# Nanobody mutations at the surface of CutA

A tryptophan, set in a strand near a tyrosine, marks this site on the bacterial divalent-cation tolerance protein CutA. Loops and a partly hydrophobic helical patch complete the surface. All structures and binding effects here were computed rather than measured, and could be mistaken.

Target: MISDEVWLAISTFPDAEIAGTIAQQLVTAQLAACANVLPGARSIYRWRGKVENASETIVLFKTTRARFAELQKRLKELHPYDVAEIVALPVVDGLPAYLAWVNESCETPSVAKID

Starting nanobody: EVQLVESGGGLVQAGDSLRLSCTASGRSIIFTPVAWFRQAPGKEREFVSVIEWFYGKTDYADSVRGRFSISADSAKNTVYLQMNSLKPEDTAVYYCAVLLPFFGSSSDWGDYKAHWGQGTQVTVSS

Folding the sequences together gives this model.
Amino acid sequence: MISDEVWLAISTFPDAEIAGTIAQQLVTAQLAACANVLPGARSIYRWRGKVENASETIVLFKTTRARFAELQKRLKELHPYDVAEIVALPVVDGLPAYLAWVNESCETPSVAKID
Amino acid sequence: EVQLVESGGGLVQAGDSLRLSCTASGRSIIFTPVAWFRQAPGKEREFVSVIEWFYGKTDYADSVRGRFSISADSAKNTVYLQMNSLKPEDTAVYYCAVLLPFFGSSSDWGDYKAHWGQGTQVTVSS
């Protein structure tokens, strides 16, 4: 009985190369089932009293509620920004086989038995 | 929170070599610039060297170029400063810093937040 919620975690990065490298590490560690690396974002934000524009890369991580705390911790340790955007949204519904695959893919690797 | 521990300082004679180490915890050094600064008595803290490991980039202040070499061991989360042909004017407290841009890449280091180590004393006698 897998009852864990699938969460969509979002983070932004200075470029696609850093984003892809970090995303690969997090997927390899099974902290996310997959990561979509979306280059070409135009970020518009207020900084020190001015509106700034930057080019960034967005990553969408498919993870679970149970794994998000560790995902966030590892992402903070790797992330190039002082205060990185790391937010999560619950996935309220989806293809059952896909949601099951996300849960399977986010198993804790250090306690898994190999048969 | 990043913590930085410098080591390797000491008293040496002019012409000697010394290697400083800076080990970081709480954050990887792979994706952020790591720099060395120094502060001599009565002077302001000045830039010495920086490494951006992920991009394969290093840079040096003109006063140390050709004598100092910065490197990193990503597996040990450690940055090194190899200091050769030391001169009495190299005498200073050497500080390691992790430089965190708030957004994007910037050529203006003033936009970076620095997390400093405690410093290590290097004294070069003539």

Numbering is sequential along each chain, and mutations always refer to the binder. Initially, binder F31 (CDR1) and F54 and Y55 (CDR2) covered the helical patch around target I18. CDR3 ran past target Y45, W47 and D82.

## 1. P101R

With P101R introduced, the predicted verdict for binding was improvement. This CDR3 position kept its backbone hydrogen bond with target D82, while the arginine added a hydrogen bond to target Y45 and a salt bridge with E52. Binder G104 lost its bond to target Y81. The mutation was carried forward.

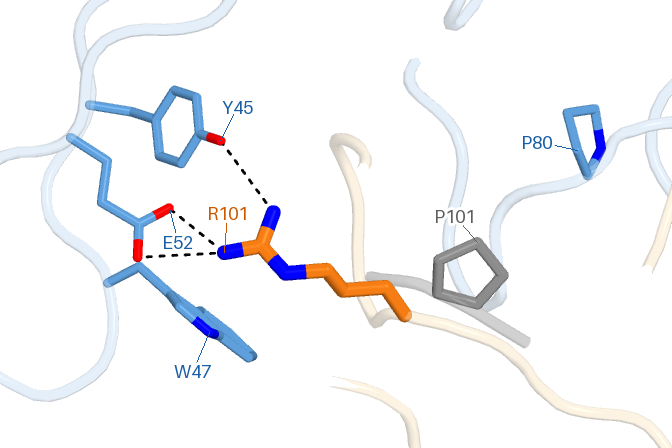
P101R near target Y45, W47, E52 and P80, with the old side chain gray, the new one orange and target residues blue. Only one of the repeated predictions is pictured each time, with dashes for its possible hydrogen bonds; a bond that most other predictions lack is treated as absent in the text.

## 2. R27Q + Y55D + S105G

The R27Q + Y55D + S105G variant, modelled with the target, was seemingly a far weaker binder. No reliable pose emerged. Previously, R27 had hydrogen-bonded to the backbone of target H79 and Y81, Y55 had engaged target D15 and I18, and S105 had made little contact. An aspartate beside target D15 may have been repelled, but no mutation was isolated.

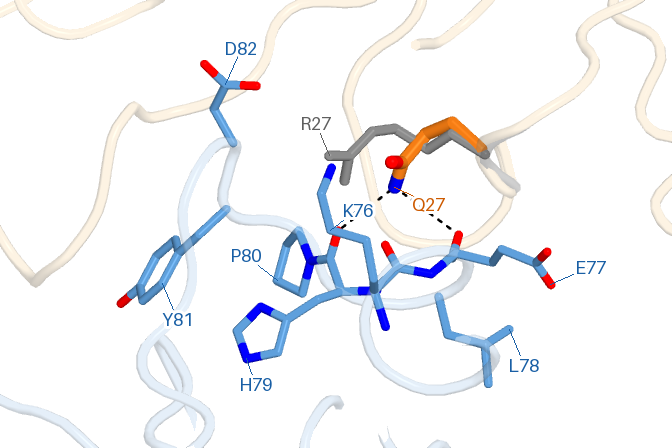
R27Q beside target residues K76 to D82.

## 3. W53V + F102L + F103P

Per the model, W53V + F102L + F103P probably boosted affinity. Position 53 in CDR2 made no lasting contact either way. L102 stayed against target W47 but gave up the phenylalanine's contacts with V83, while P103 packed on target W47 instead of Y45 and Y81. Compact side chains may have fitted the tryptophan better, though credit could not be divided. All three were kept.

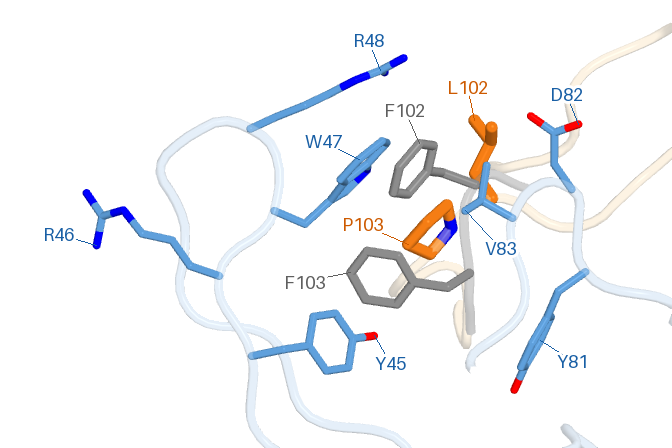
F102L and F103P near target Y45, W47, Y81 and V83.

## 4. G26K + F54K + G104I

For G26K + F54K + G104I, the computed verdict was severe impairment. K54 formed a salt bridge with target E17 and a hydrogen bond to T21, but lost the ring's packing on I18 and T21. Binder Y55 also left I18. I104 engaged target Y45, and position 26 remained peripheral. The new contacts may not have repaid the loss of hydrophobic cover.

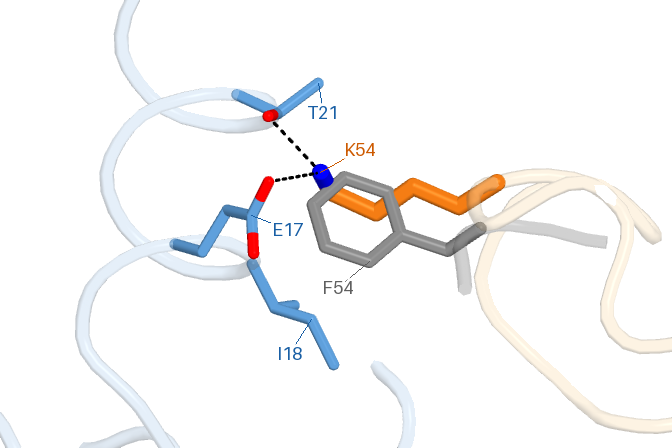
F54K beside target E17, I18 and T21.

## 5. S28I + K113N

Modelled in complex, S28I + K113N appeared to bind far more weakly. Its placement was uncertain. S28 in CDR1 had shared a backbone hydrogen bond with target E77, and K113 in CDR3 a salt bridge with target D82. Either the branched isoleucine or the missing charge could have been responsible.

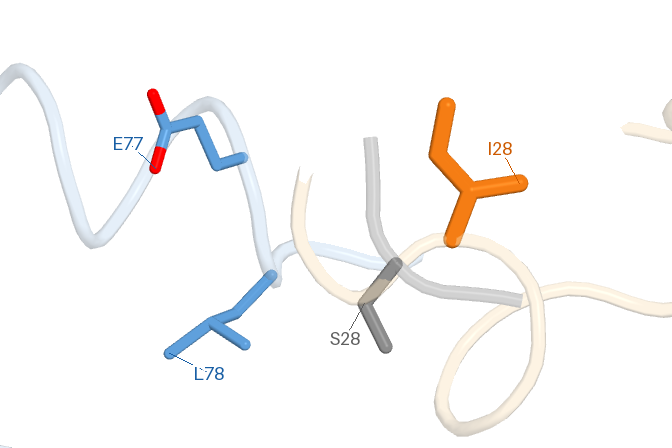
S28I near target E77 and L78, laid onto the earlier design's pose.

## 6. L102P + S106I

The model suggested that L102P + S106I lowered affinity. Proline still packed on target W47, and I106 only grazed Y45 and W47. Binder R27 lost a hydrogen bond to the backbone of target K76. A second consecutive proline may have strained CDR3, but the contacts gave no clear explanation.

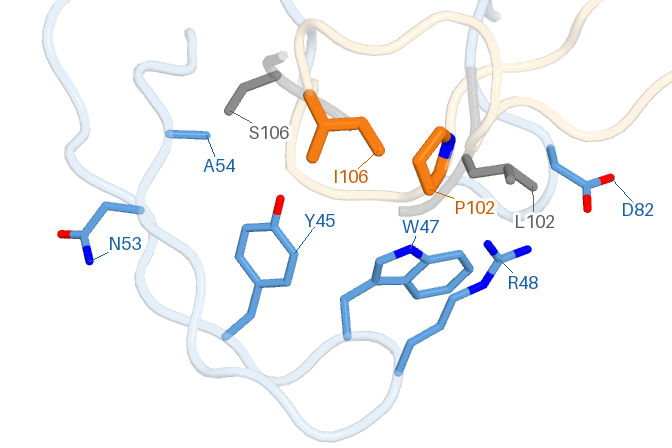
L102P and S106I near target Y45, W47 and N53.

## 7. F54V + Y55R

Introducing F54V + Y55R brought a predicted impairment. Valine reached only target I18, where phenylalanine had also covered E17 and T21. R55 formed a salt bridge with target D15 but no longer packed on I18. Again, an added charge pair apparently failed to replace aromatic packing.

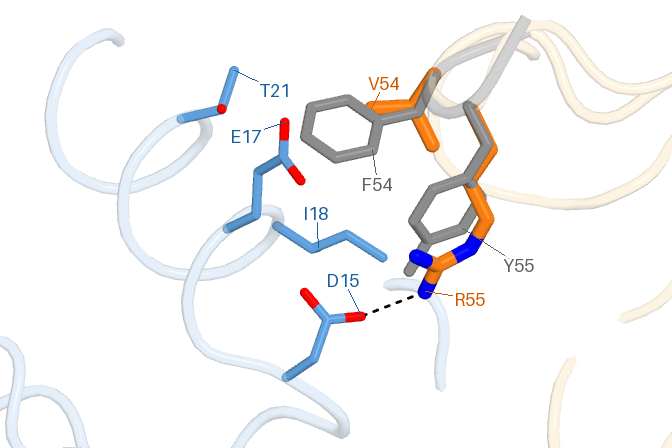
F54V and Y55R beside target D15, E17, I18 and T21.

## 8. R101P

The modelled R101P reversion was seemingly a weaker binder. In the best design so far, R101 packed on target P14 and Y81 and shared backbone hydrogen bonds with P80 and D82. Proline merely brushed this loop, and binder P103 left target W47. Having no backbone NH to donate, proline plausibly paired less well with the loop.

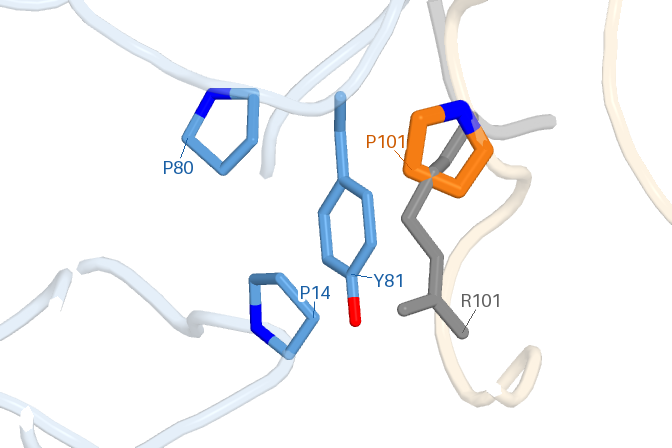
R101P near target P14, P80 and Y81.

## 9. F54N + L102Q

Per the model, F54N + L102Q probably cut affinity sharply. Q102 still lay against target W47, but N54 retained only a faint contact with I18, and binder Y55 slipped off that residue too. Uncovering the helical patch was a likely cause, although glutamine may have contributed.

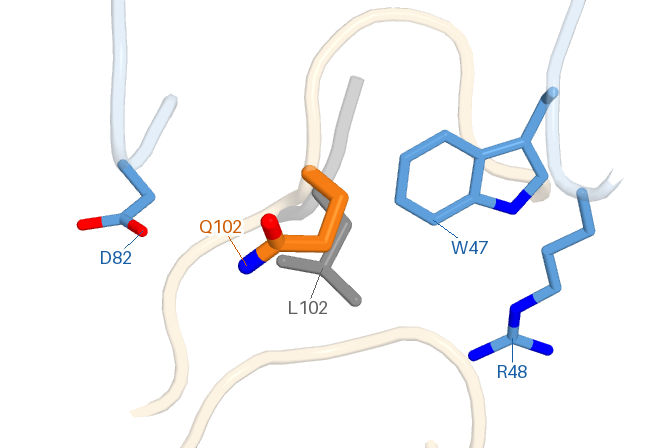
L102Q near target W47, R48 and D82.

## 10. Y55N

With Y55N, the predicted verdict was essentially no change. Asparagine lost both the hydrogen bond to target D15 and the packing on I18, suggesting that these contacts mattered little while F54 remained. The best design so far kept its tyrosine.

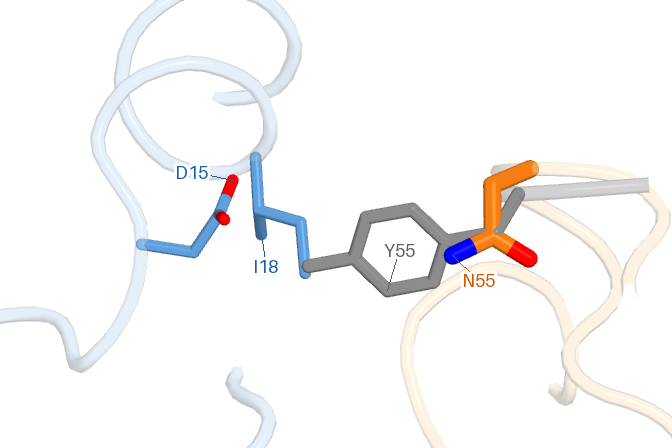
Y55N beside target D15 and I18.

## 11. P33A + R101P

The P33A + R101P variant, as modelled, seemed a weaker binder. Position 33 in CDR1 had no consistent contact before or after. P101 packed on target Y81 but lacked the backbone bonds with P80 and D82, and binder R27 rearranged its contacts. The result agreed with R101P alone.

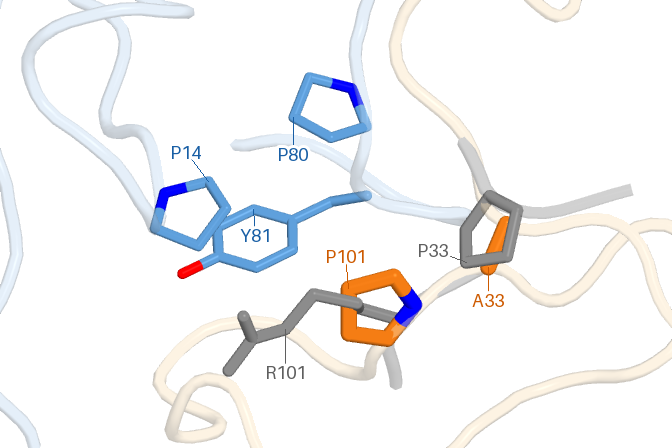
R101P and P33A, with target P14, P80 and Y81.

## 12. G26N + S28H + P103I

According to the model, G26N + S28H + P103I probably reduced affinity. N26 hardly reached the target. H28 preserved the backbone bond with target E77 and added packing on E77 and L78, while I103 lay on target Y45 instead of W47. Leaving the tryptophan may have cost more than histidine gained.

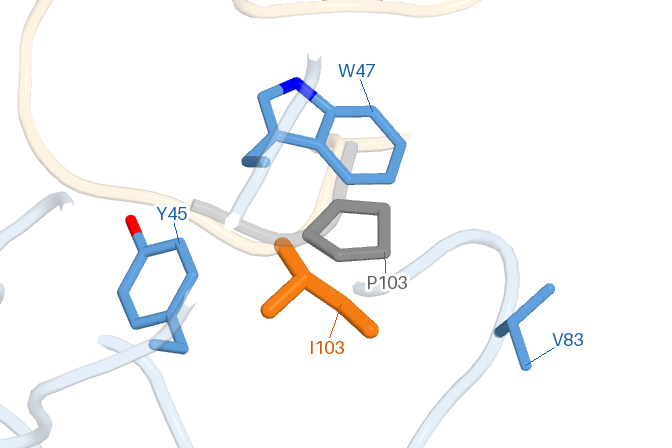
P103I near target Y45, W47 and V83.

## 13. Y55F + S107D

For Y55F + S107D, the computed verdict was improvement. Phenylalanine stayed on target I18 and packed against D15 instead of hydrogen-bonding to it. Position 107 in CDR3 made no stable contact either way, and binder R101 left target P14. The contacts did not reveal which mutation helped. Both were carried forward.

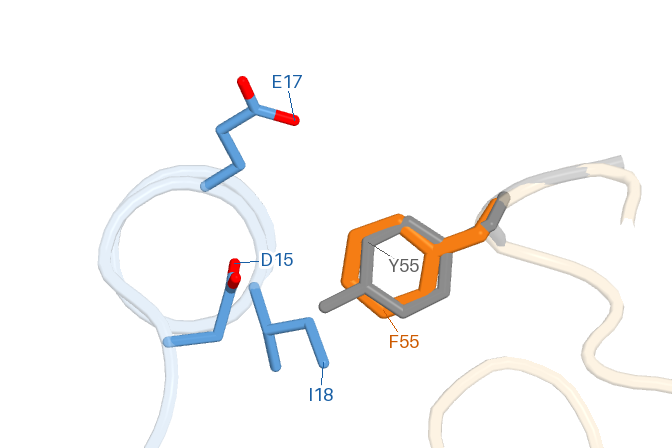
Y55F beside target D15, E17 and I18.

## 14. R101I

Modelled with the target, R101I was seemingly no different as a binder. Isoleucine retained the backbone bonds with target P80 and D82 and packed on P14, P80 and Y81. Backbone pairing therefore appeared more important than charge here. Arginine stayed.

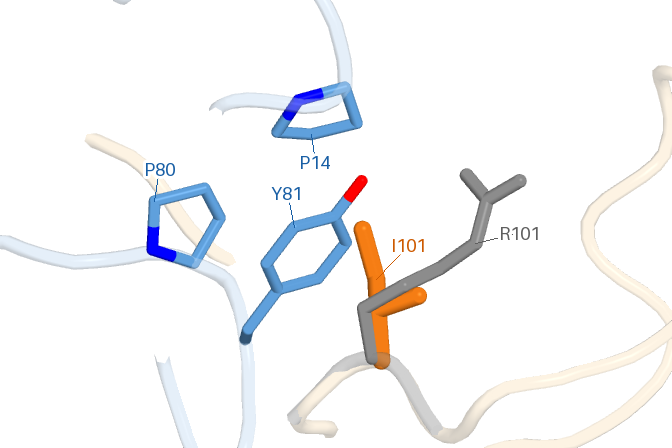
R101I near target P14, P80 and Y81.

## 15. F31E + F55Y + L102H

Per the model, F31E + F55Y + L102H probably lowered affinity greatly. The variant could not be placed with confidence. F31 had packed among target I18, T21, I22 and L78, surroundings poorly suited to a carboxylate. That made glutamate the main suspect, although F55 (on target D15 and I18) and L102 (by then on D82) also changed.

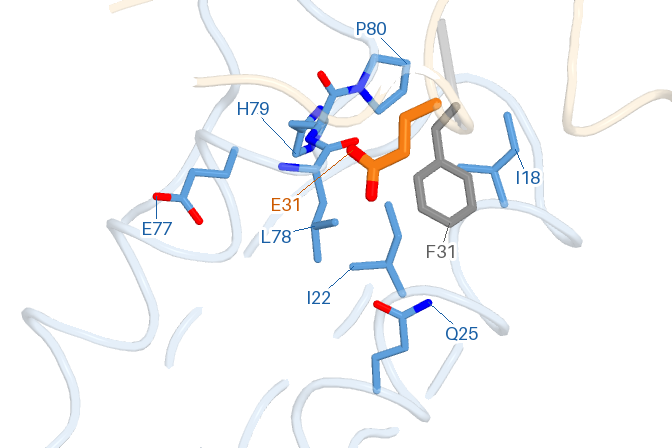
F31E near target I18, I22 and L78, superimposed on the earlier design's pose.

## 16. L100I

Introducing L100I brought a large predicted impairment. Isoleucine still packed on target D82 and added Y81. However, binder R27 lost its bond to the D82 backbone, and P103 lost its packing on target Y45 and backbone bond to W47. Branching closer to the main chain may have shifted CDR3.

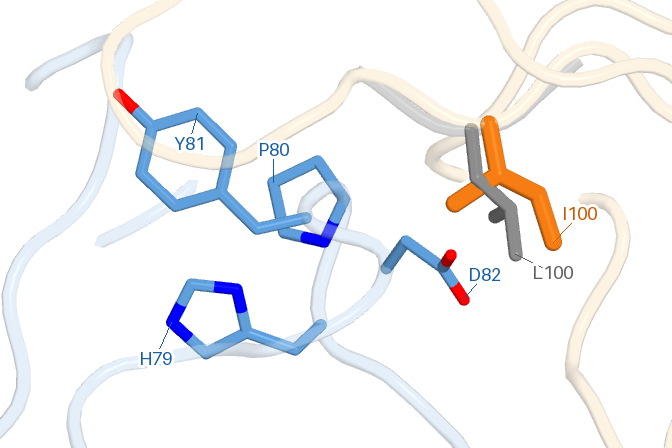
L100I beside target H79, P80, Y81 and D82.

## 17. R101L

The modelled R101L variant seemed to bind about as well as the best design so far. Leucine packed on target P14 and Y81 and, like isoleucine, preserved the backbone bonds with P80 and D82. Arginine was retained.

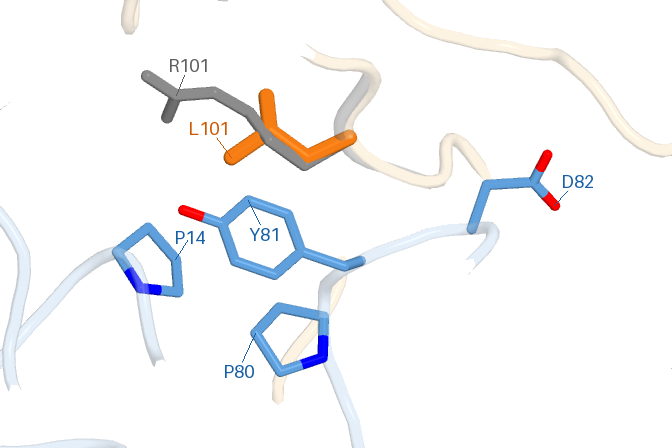
R101L near target P14, P80, Y81 and D82.

## The resulting design and the site's preferences

Variant 13 was best overall, carrying W53V + Y55F + P101R + F102L + F103P + S107D. It was predicted to bind far better than the start, with a confidently modelled interface.

Final nanobody: EVQLVESGGGLVQAGDSLRLSCTASGRSIIFTPVAWFRQAPGKEREFVSVIEVFFGKTDYADSVRGRFSISADSAKNTVYLQMNSLKPEDTAVYYCAVLLRLPGSSDDWGDYKAHWGQGTQVTVSS

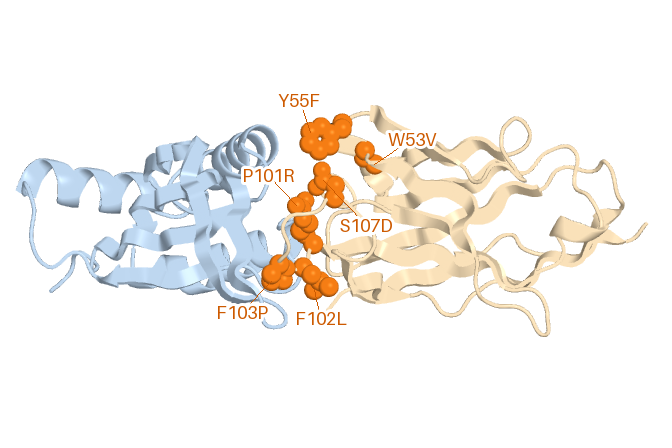
The whole final complex, with the target pale blue, the binder pale orange and side chains that differ from the start as orange spheres.

At the helical patch around target I18, the predictions favored phenylalanines at binder 31 and 54. Every variant with a smaller or polar replacement fared worse, though each included other mutations. Position 55 was more forgiving, accepting phenylalanine, tyrosine or asparagine.

Along the target's P80 to D82 loop, the predictions favored leucine at binder 100 and backbone pairing at 101, where arginine, isoleucine and leucine served about equally. Binder L102 and P103 were favored as part of a combined change, with P103 finally resting on target Y45 and W47. Binder R27 and S28 bonded to the target backbone and K113 paired with target D82, so all three appeared worth keeping, though none was tested alone.

The predictions argued most directly against isoleucine at 100 and proline at 101, and more tentatively against trading hydrophobic cover on the helix for salt bridges.